Side-chain choices for a minibinder against a Chitinophagaceae zinc ribbon protein

The surface this binder covers combines loops near the target's N-terminus with a largely helical patch further along its chain, where nonpolar side chains sit among charged ones. The target is a putative zinc ribbon domain-containing protein from Chitinophagaceae, and the binder is a 73-residue minibinder that meets it with two helices.

Target sequence: MKNRQLCQSCSMPIEDPVLRGTQKDGSKSSEYCKYCYQDGAFVDPALTLDEMRSIVIRKMEENKIPEDIIEVAVSSLPHLKRWNQASLKR

Starting binder: NNVTAADIPTPAGRALYLRLSLELFLVSMVEYDYEILVERNGPGVPERTRRFYRRAQREKRRLVRLIARLEAQ

Computed backbone of the complex, before any changes:
């Protein structure tokens, strides 16, 4: 299933509404998870891609997730809307 | 269901809800990334990684049930 709805900041699947962030009016975001996005803004707007990569690695290692899964997660990040330069031009 | 942690009546329940939500976040990422790994490697995915995924699937089902119980309080 390749067309999953993903957080465009951290790549987490957000099909489950409990994981979605919020817009300024309180409605659920369709693009970002609740750990990245609240009240219509990124929780940490100054966060860089390298910092997000490090956070993802650390959290997954702490939870004993196998390295091959971690590599997939990290390699997905540059293509997400938040980090992709082509998306920023729109 | 639009339940948030603020809707949970006790501080202990709210803390548990937030912790379970973070755990659900992690297992959901594992599920998605494993599907990509399988698409890349097929039968070459190590058995250790396949076992981890099966445990994560069970954990996801447990977390969904626990979160639903907290939301129903």
């Amino acid at each position: 299933m390749k067309n999953r709805q993903l957080c465009q900041s951290c790549s987490m699947p957000i099909e489950d509404p409990v994981l979605r962030g919020t817009q300024k009016d309180g409605s659920k975001s369709s693009e970002y998870c609740k750990y990245c996005y609240q009240d219509g803004a990124f929780v940490d707007p100054a966060l860089t891609l390298d910092e997000m990569r490090s956070i993802v690695i650390r959290k997954m290692e702490e939870n004993k997730i196998p390295e091959d899964i971690i590599e997939v997660a990290v390699s997905s990040l540059p293509h997400l809307k938040r980090w992709n330069q082509a998306s920023l031009k729109r | 269901n639009n339940v948030t942690a603020a809707d949970i009546p006790t501080p202990a329940g709210r803390a548990l809800y937030l912790r379970l939500s973070l755990e659900l976040f992690l297992v959901s990422m594992v599920e998605y990334d494993y599907e990509i790994l399988v698409e890349r490697n097929g039968p070459g995915v190590p058995e250790r990684t396949r076992r981890f995924y099966r445990r994560a699937q069970r954990e996801k089902r447990r977390l969904v049930r626990l979160i639903a119980r907290l939301e129903a309080q």

Every structure and every effect on binding here is a computational prediction, not a measurement. Each round mutates the baseline, meaning the best binder so far.

Round 1 changes leucine 22 to alanine and serine 28 to valine, both in the first helix. Leu22 rests against target Tyr35, and Ser28 against target Pro13. The variant's predicted grip is tighter than before, so both mutations are kept. Ala22 has no steady contact, while Val28 touches target Met12 as well as Pro13. A small nonpolar group probably suits those greasy neighbours better than a hydroxyl, though either mutation could be responsible.

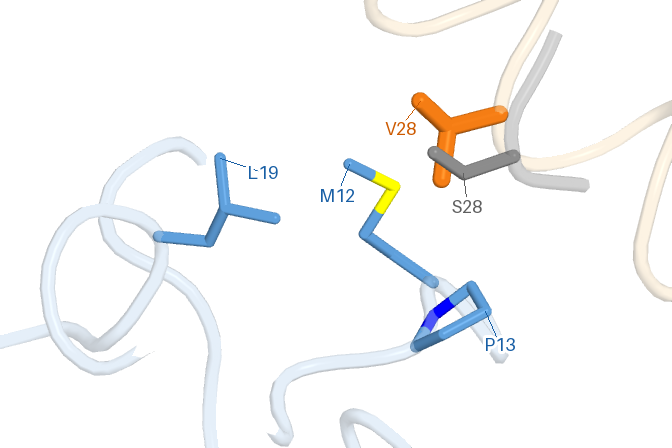
Serine 28 to valine beside target Met12, Pro13 and Leu19, with the old side chain gray, the new one orange and target residues blue. Throughout, dashed lines are the polar contacts of just the one model drawn; only those that persist from model to model count as bonds in the text.

Round 2 changes methionine 29 to leucine and arginine 40 to leucine in the first helix. Met29 lies on target Met12, and Arg40 grazes target Val72 and Ser75. The modelled interface is plausibly more stable, and both mutations join the baseline. Leu29 now meets target Met60, while Leu40 has no steady partner. Binder Tyr34 and Glu39 pick up target Ile69 and Met1, respectively. Leucine's less flexible shape may fit position 29 better, but its effect isn't isolated.

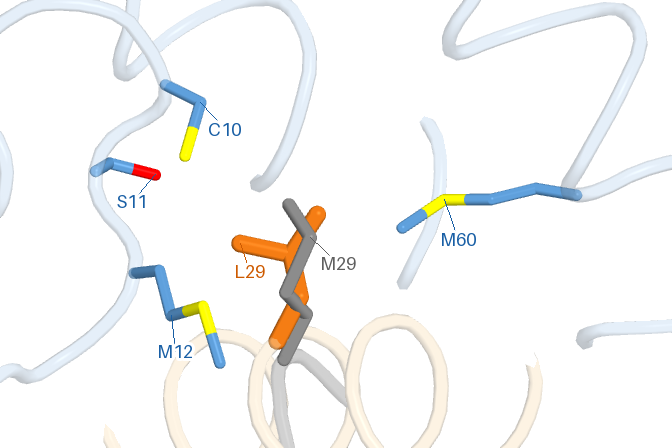
Methionine 29 to leucine, with target Cys10, Ser11, Met12 and Met60.

Round 3 changes asparagine 2 to glutamate in the N-terminal loop and phenylalanine 25 to valine in the first helix. Asn2 brushes target Lys28, and Phe25 covers target Cys10, Met12 and Tyr35. Set against the baseline, this variant is predicted to be a far weaker binder and is dropped. Glu2 forms a salt bridge with target Lys28, but Val25 loses target Cys10, and binder Val28 loses target Met12. Valine branches right beside the backbone, which may be awkward at position 25.

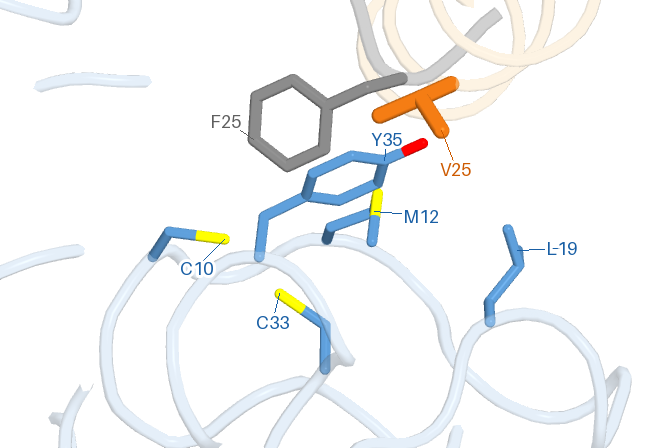
Phenylalanine 25 to valine, with target Cys10, Met12, Leu19, Cys33 and Tyr35.

Round 4 changes arginine 19 to lysine in the first helix and alanine 72 to arginine in the second. Neither original residue has a steady target contact. The prediction flags a possible no-op for affinity, so the baseline stays. The new side chains don't engage the target either, which likely explains the tie. Elsewhere, binder Leu29 gains target Met12, and binder Glu39 loses target Met1.

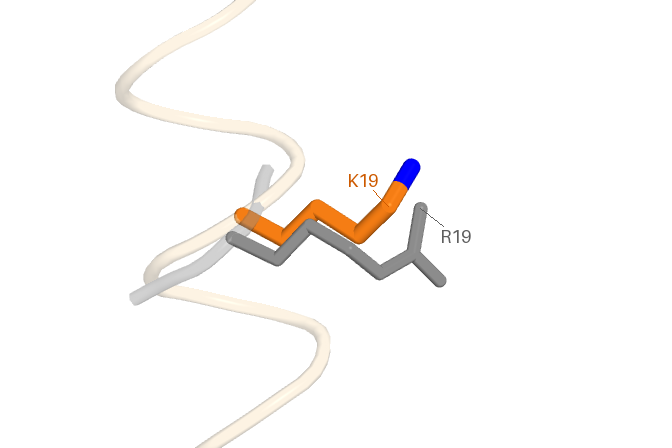
Arginine 19 to lysine, with no target residue near enough to draw.

Round 5 changes serine 21 and tyrosine 32, both in the first helix, to arginine. Ser21 skims target Tyr35, while Tyr32 lies across target Arg4, Leu6 and Pro13. As for binding, the pair is predicted to hurt it badly and is discarded. Arg21 finds no steady partner, Arg32 keeps only target Arg4 and Leu6, and several nearby nonpolar contacts disappear. Losing the ring plausibly costs packing, and a positive charge beside target Arg4 may add repulsion.

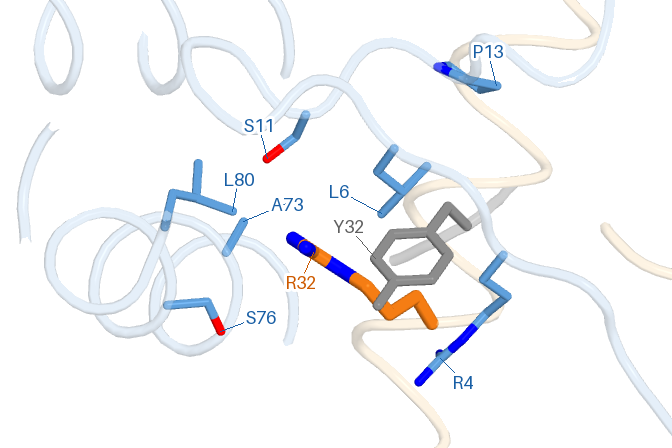
Tyrosine 32 to arginine, with target Arg4, Leu6, Ser11, Pro13, Ala73, Ser76 and Leu80.

Round 6 changes valine 28 to phenylalanine and valine 30 to methionine in the first helix. Val28 touches target Met12 and Pro13, and Val30 touches target Ile65 and Ile69. The computed grip is looser than before, and the baseline stands. Phe28 trades target Pro13 for Leu19, while Met30 holds only target Ile69. The ring may be too large to settle against the proline, although the methionine could share the blame.

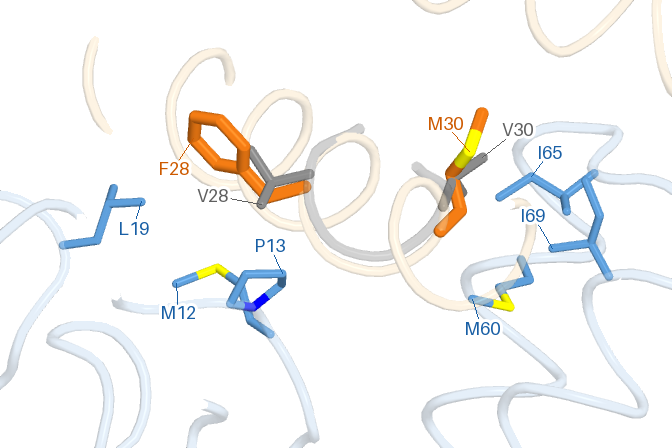
Valine 28 to phenylalanine and valine 30 to methionine, with target Met12, Pro13, Leu19, Met60, Ile65 and Ile69.

Round 7 changes aspartate 33 to tryptophan and isoleucine 36 to phenylalanine. Both first-helix residues contact target Val72, and Asp33 also meets target Ala73. The modelled interface is plausibly far less stable, so neither is kept. Trp33 adds target Leu6, Ser76 and a hydrogen bond to the Ser11 backbone, and Phe36 adds target Met1. However, binder Leu26 comes off target Met60 and Ile65. The extra bulk may shift the helix, gaining contacts at the expense of fit.

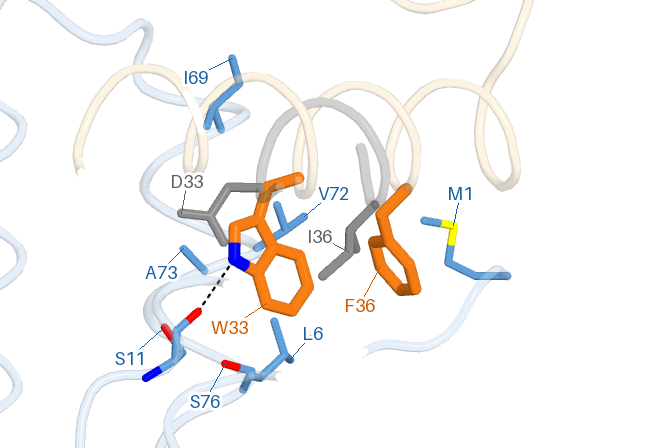
Aspartate 33 to tryptophan and isoleucine 36 to phenylalanine, with target Met1, Leu6, Ser11, Val72, Ala73 and Ser76.

Round 8 changes asparagine 1 to phenylalanine and valine 30 to arginine. Asn1, at the binder's tip, just reaches target Val18, and Val30 sits on target Ile65 and Ile69. Compared with the baseline, the variant is expected to be a far weaker binder and is set aside. It can't be placed reliably on the target, so its contacts are unknown. Forcing a charge against two isoleucines is a plausible cause.

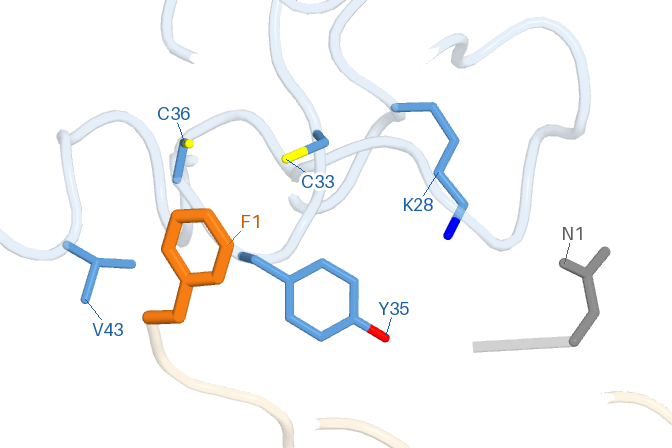
Asparagine 1 to phenylalanine, overlaid on the baseline pose, with target Lys28, Cys33, Tyr35, Cys36 and Val43.

Round 9 changes aspartate 33 to methionine and leucine 37 to asparagine in the first helix. Asp33 contacts target Val72 and Ala73, and Leu37 contacts target Asp68 and Val72. The prediction flags a possible large affinity loss, leaving the baseline in place. Met33 adds target Ile69 and Asn37 hydrogen-bonds to target Asp68, but binder Leu26 and Val30 lose target Met60 and Ile69, respectively. Methionine may crowd its neighbours, and asparagine probably covers the target's valine less well than leucine.

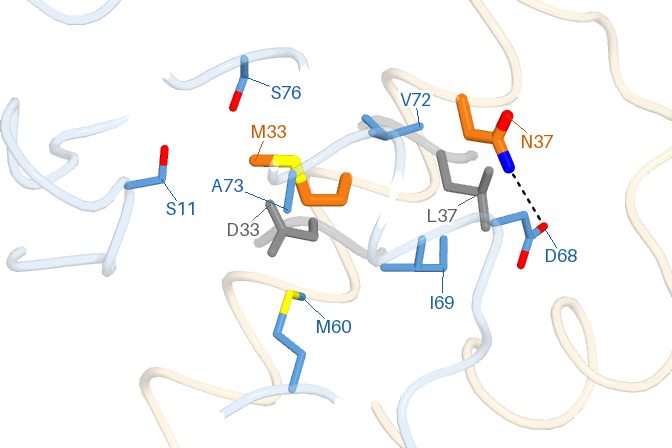
Aspartate 33 to methionine and leucine 37 to asparagine, with target Ser11, Met60, Asp68, Ile69, Val72, Ala73 and Ser76.

Round 10 changes asparagine 2 to leucine and tyrosine 34 to histidine. Asn2 lightly touches target Lys28, and Tyr34, in the first helix, leans on target Ile69. Turning to predicted binding, the pair hurts it severely and is dropped. No dependable pose emerges to explain why. A smaller, more polar ring may shield the isoleucine poorly.

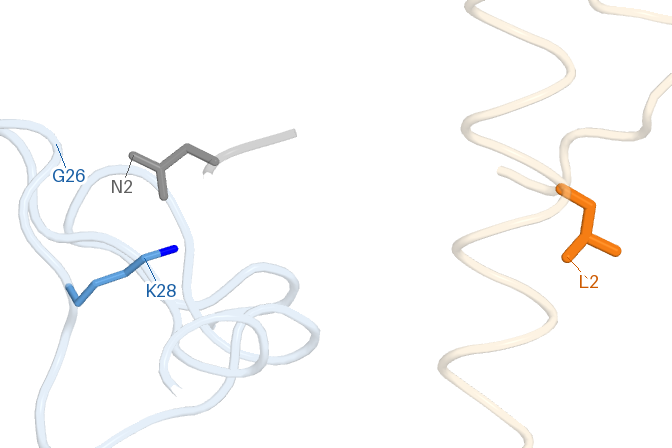
Asparagine 2 to leucine, overlaid on the baseline pose, with target Gly26 and Lys28.

Round 11 changes phenylalanine 25 to isoleucine and threonine 49 to lysine. Phe25 contacts target Cys10, Met12 and Tyr35. Thr49, in the second helix, nestles among target Pro66, Asp68 and Ile69 and hydrogen-bonds to the aspartate. The predicted grip is far looser, so the baseline holds. The variant's placement is too uncertain to read contacts from. Lysine may be too long for threonine's niche, and isoleucine repeats the branching of valine at position 25.

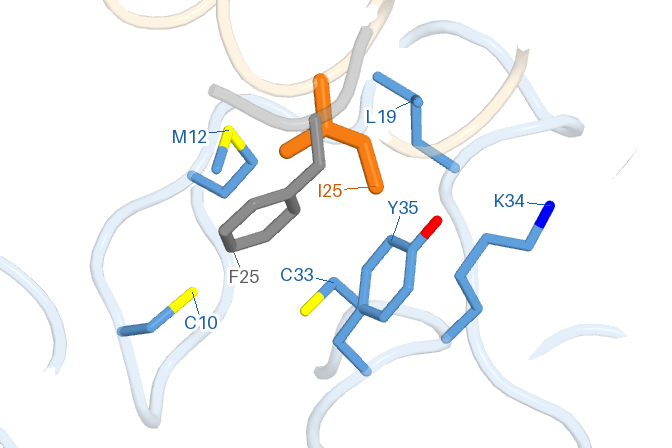
Phenylalanine 25 to isoleucine, with target Cys10, Met12, Leu19, Cys33, Lys34 and Tyr35.

Round 12 changes valine 30 to leucine and proline 46 to alanine. Val30 rests on target Ile65 and Ile69, while Pro46, in the loop between the helices, grazes target Asp68. The modelled interface is plausibly as stable as before, and the baseline is unchanged. Leu30 keeps target Ile65, and Ala46 stays as peripheral as the proline. Position 30 seems to tolerate another aliphatic residue that preserves this contact.

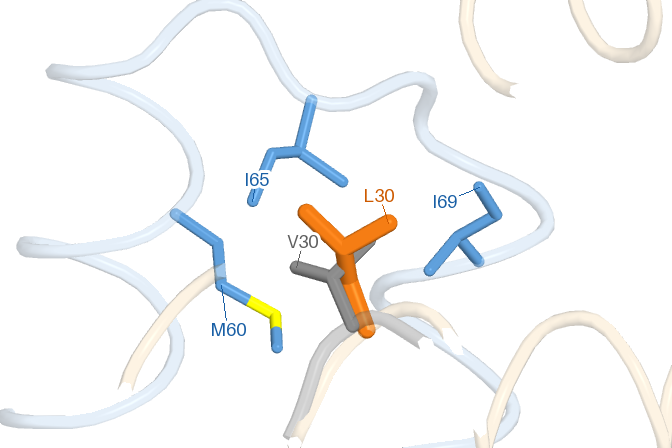
Valine 30 to leucine, with target Met60, Ile65 and Ile69.

Round 13 changes valine 28 to isoleucine and aspartate 33 to valine. Val28 meets target Met12 and Pro13, and Asp33 meets target Val72 and Ala73. Next to the baseline, this is a far weaker binder in the prediction, and it isn't kept. Ile28 loses target Pro13. Val33 gains target Ile69, while binder Tyr34 and Phe52 both lose it. As in rounds 7 and 9, a nonpolar residue at 33 may disturb the surrounding packing, though each case includes a second mutation.

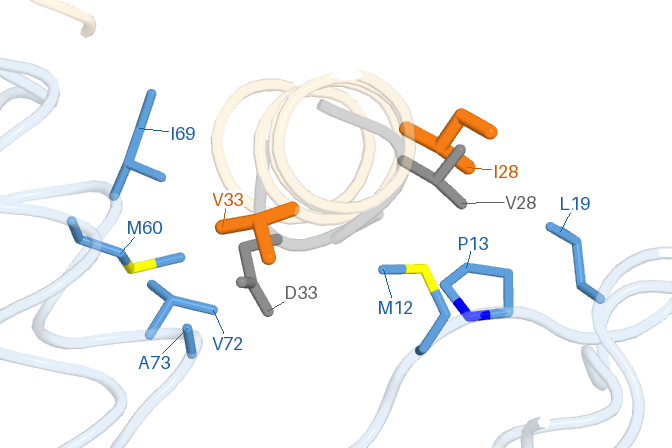
Aspartate 33 to valine and valine 28 to isoleucine, with target Met12, Pro13, Leu19, Met60, Ile69, Val72 and Ala73.

Round 14 changes tyrosine 32 to methionine and proline 46 to leucine. Tyr32 spans target Arg4, Leu6 and Pro13, and Pro46 brushes target Asp68. The computed flag is a possible large drop in affinity, so neither carries forward. Met32 retains only target Arg4, Leu46 remains marginal, and binder Leu26 and Val30 lose contacts. Together with round 5, this suggests that a flexible chain can't replace the broad ring at 32.

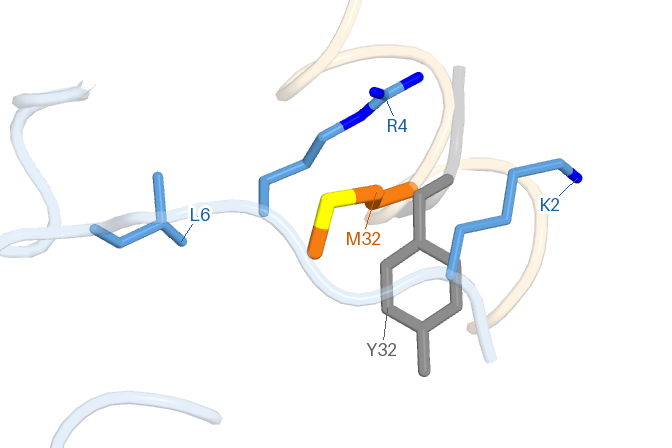
Tyrosine 32 to methionine, with the old binder overlaid on the new pose beside target Lys2, Arg4 and Leu6.

Round 15 changes phenylalanine 25 to glycine and valine 28 to alanine. Both original residues touch target Met12, with Phe25 also on target Cys10 and Tyr35, and Val28 on target Pro13. The predicted grip is tighter than before, making this the new baseline. Gly25 only skims target Met12 and Leu19, and Ala28 keeps target Pro13. Binder Tyr17 gains target Val18, binder Leu24 gains target Asp16, and the backbone of binder Ala22 hydrogen-bonds to target Tyr35. Some packing on target Met60 and Ile69 is lost. Trimming both side chains probably lets this stretch of helix settle closer to the target.

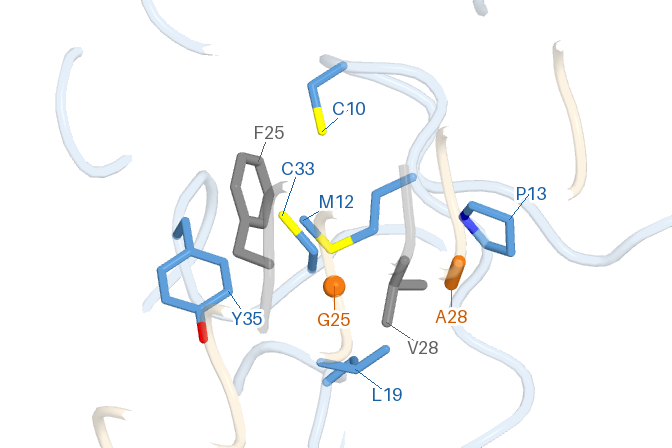
Phenylalanine 25 to glycine and valine 28 to alanine, with target Cys10, Met12, Pro13, Leu19, Cys33 and Tyr35.

Round 16 changes leucine 26 to phenylalanine in the first helix and glutamate 71 to aspartate in the second. Leu26 lies against target Asn63 and Ile65, and Glu71 just reaches target Val18. The modelled interface is plausibly less stable, so both are dropped. Phe26 adds target Lys59 and Met60, while Asp71 has no steady contact. Binder Leu24 loses target Asp16 and Leu19, and binder Leu29 trades target Pro13 for Met12, suggesting that the ring tilts the helix.

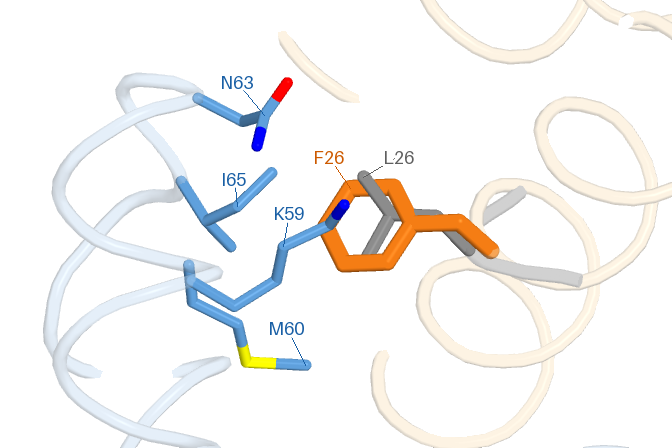
Leucine 26 to phenylalanine, with target Lys59, Met60, Asn63 and Ile65.

The best design overall comes from round 15 and carries Ala22, Gly25, Ala28, Leu29 and Leu40. Its predicted binding is far better than the starting binder's, and its interface is confidently modelled.

Final binder: NNVTAADIPTPAGRALYLRLSAELGLVALVEYDYEILVELNGPGVPERTRRFYRRAQREKRRLVRLIARLEAQ

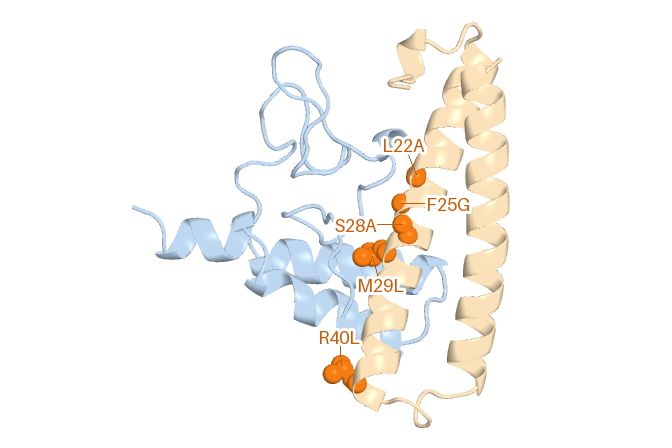
The whole final complex, with the target pale blue, the binder pale orange and side chains that differ from the start as orange spheres.

For this target, the predictions favor a close-lying first helix with small residues at binder positions 25 and 28. They favor aliphatic side chains at 26, 29 and 30 against the target's Met60 and Ile65 patch, and tyrosine at 32 across target Arg4, Leu6 and Pro13. Binder Asp33, Tyr34, Ile36 and Leu37 cover the target helix around Ile69 and Val72. From the second helix, binder Thr49 hydrogen-bonds to target Asp68, and binder Phe52 covers target Lys64 to Pro66.

The predictions argue against valine or isoleucine at binder position 25, extra bulk at 26 or 28, arginine or methionine at 30 or 32, and nonpolar replacements at 33. Histidine at 34, phenylalanine at 36, asparagine at 37 and lysine at 49 are suspect too. All mutations come in pairs, so each single-position preference is an inference, but overall the predictions favor a well-seated helix over side chains that simply reach more of the target.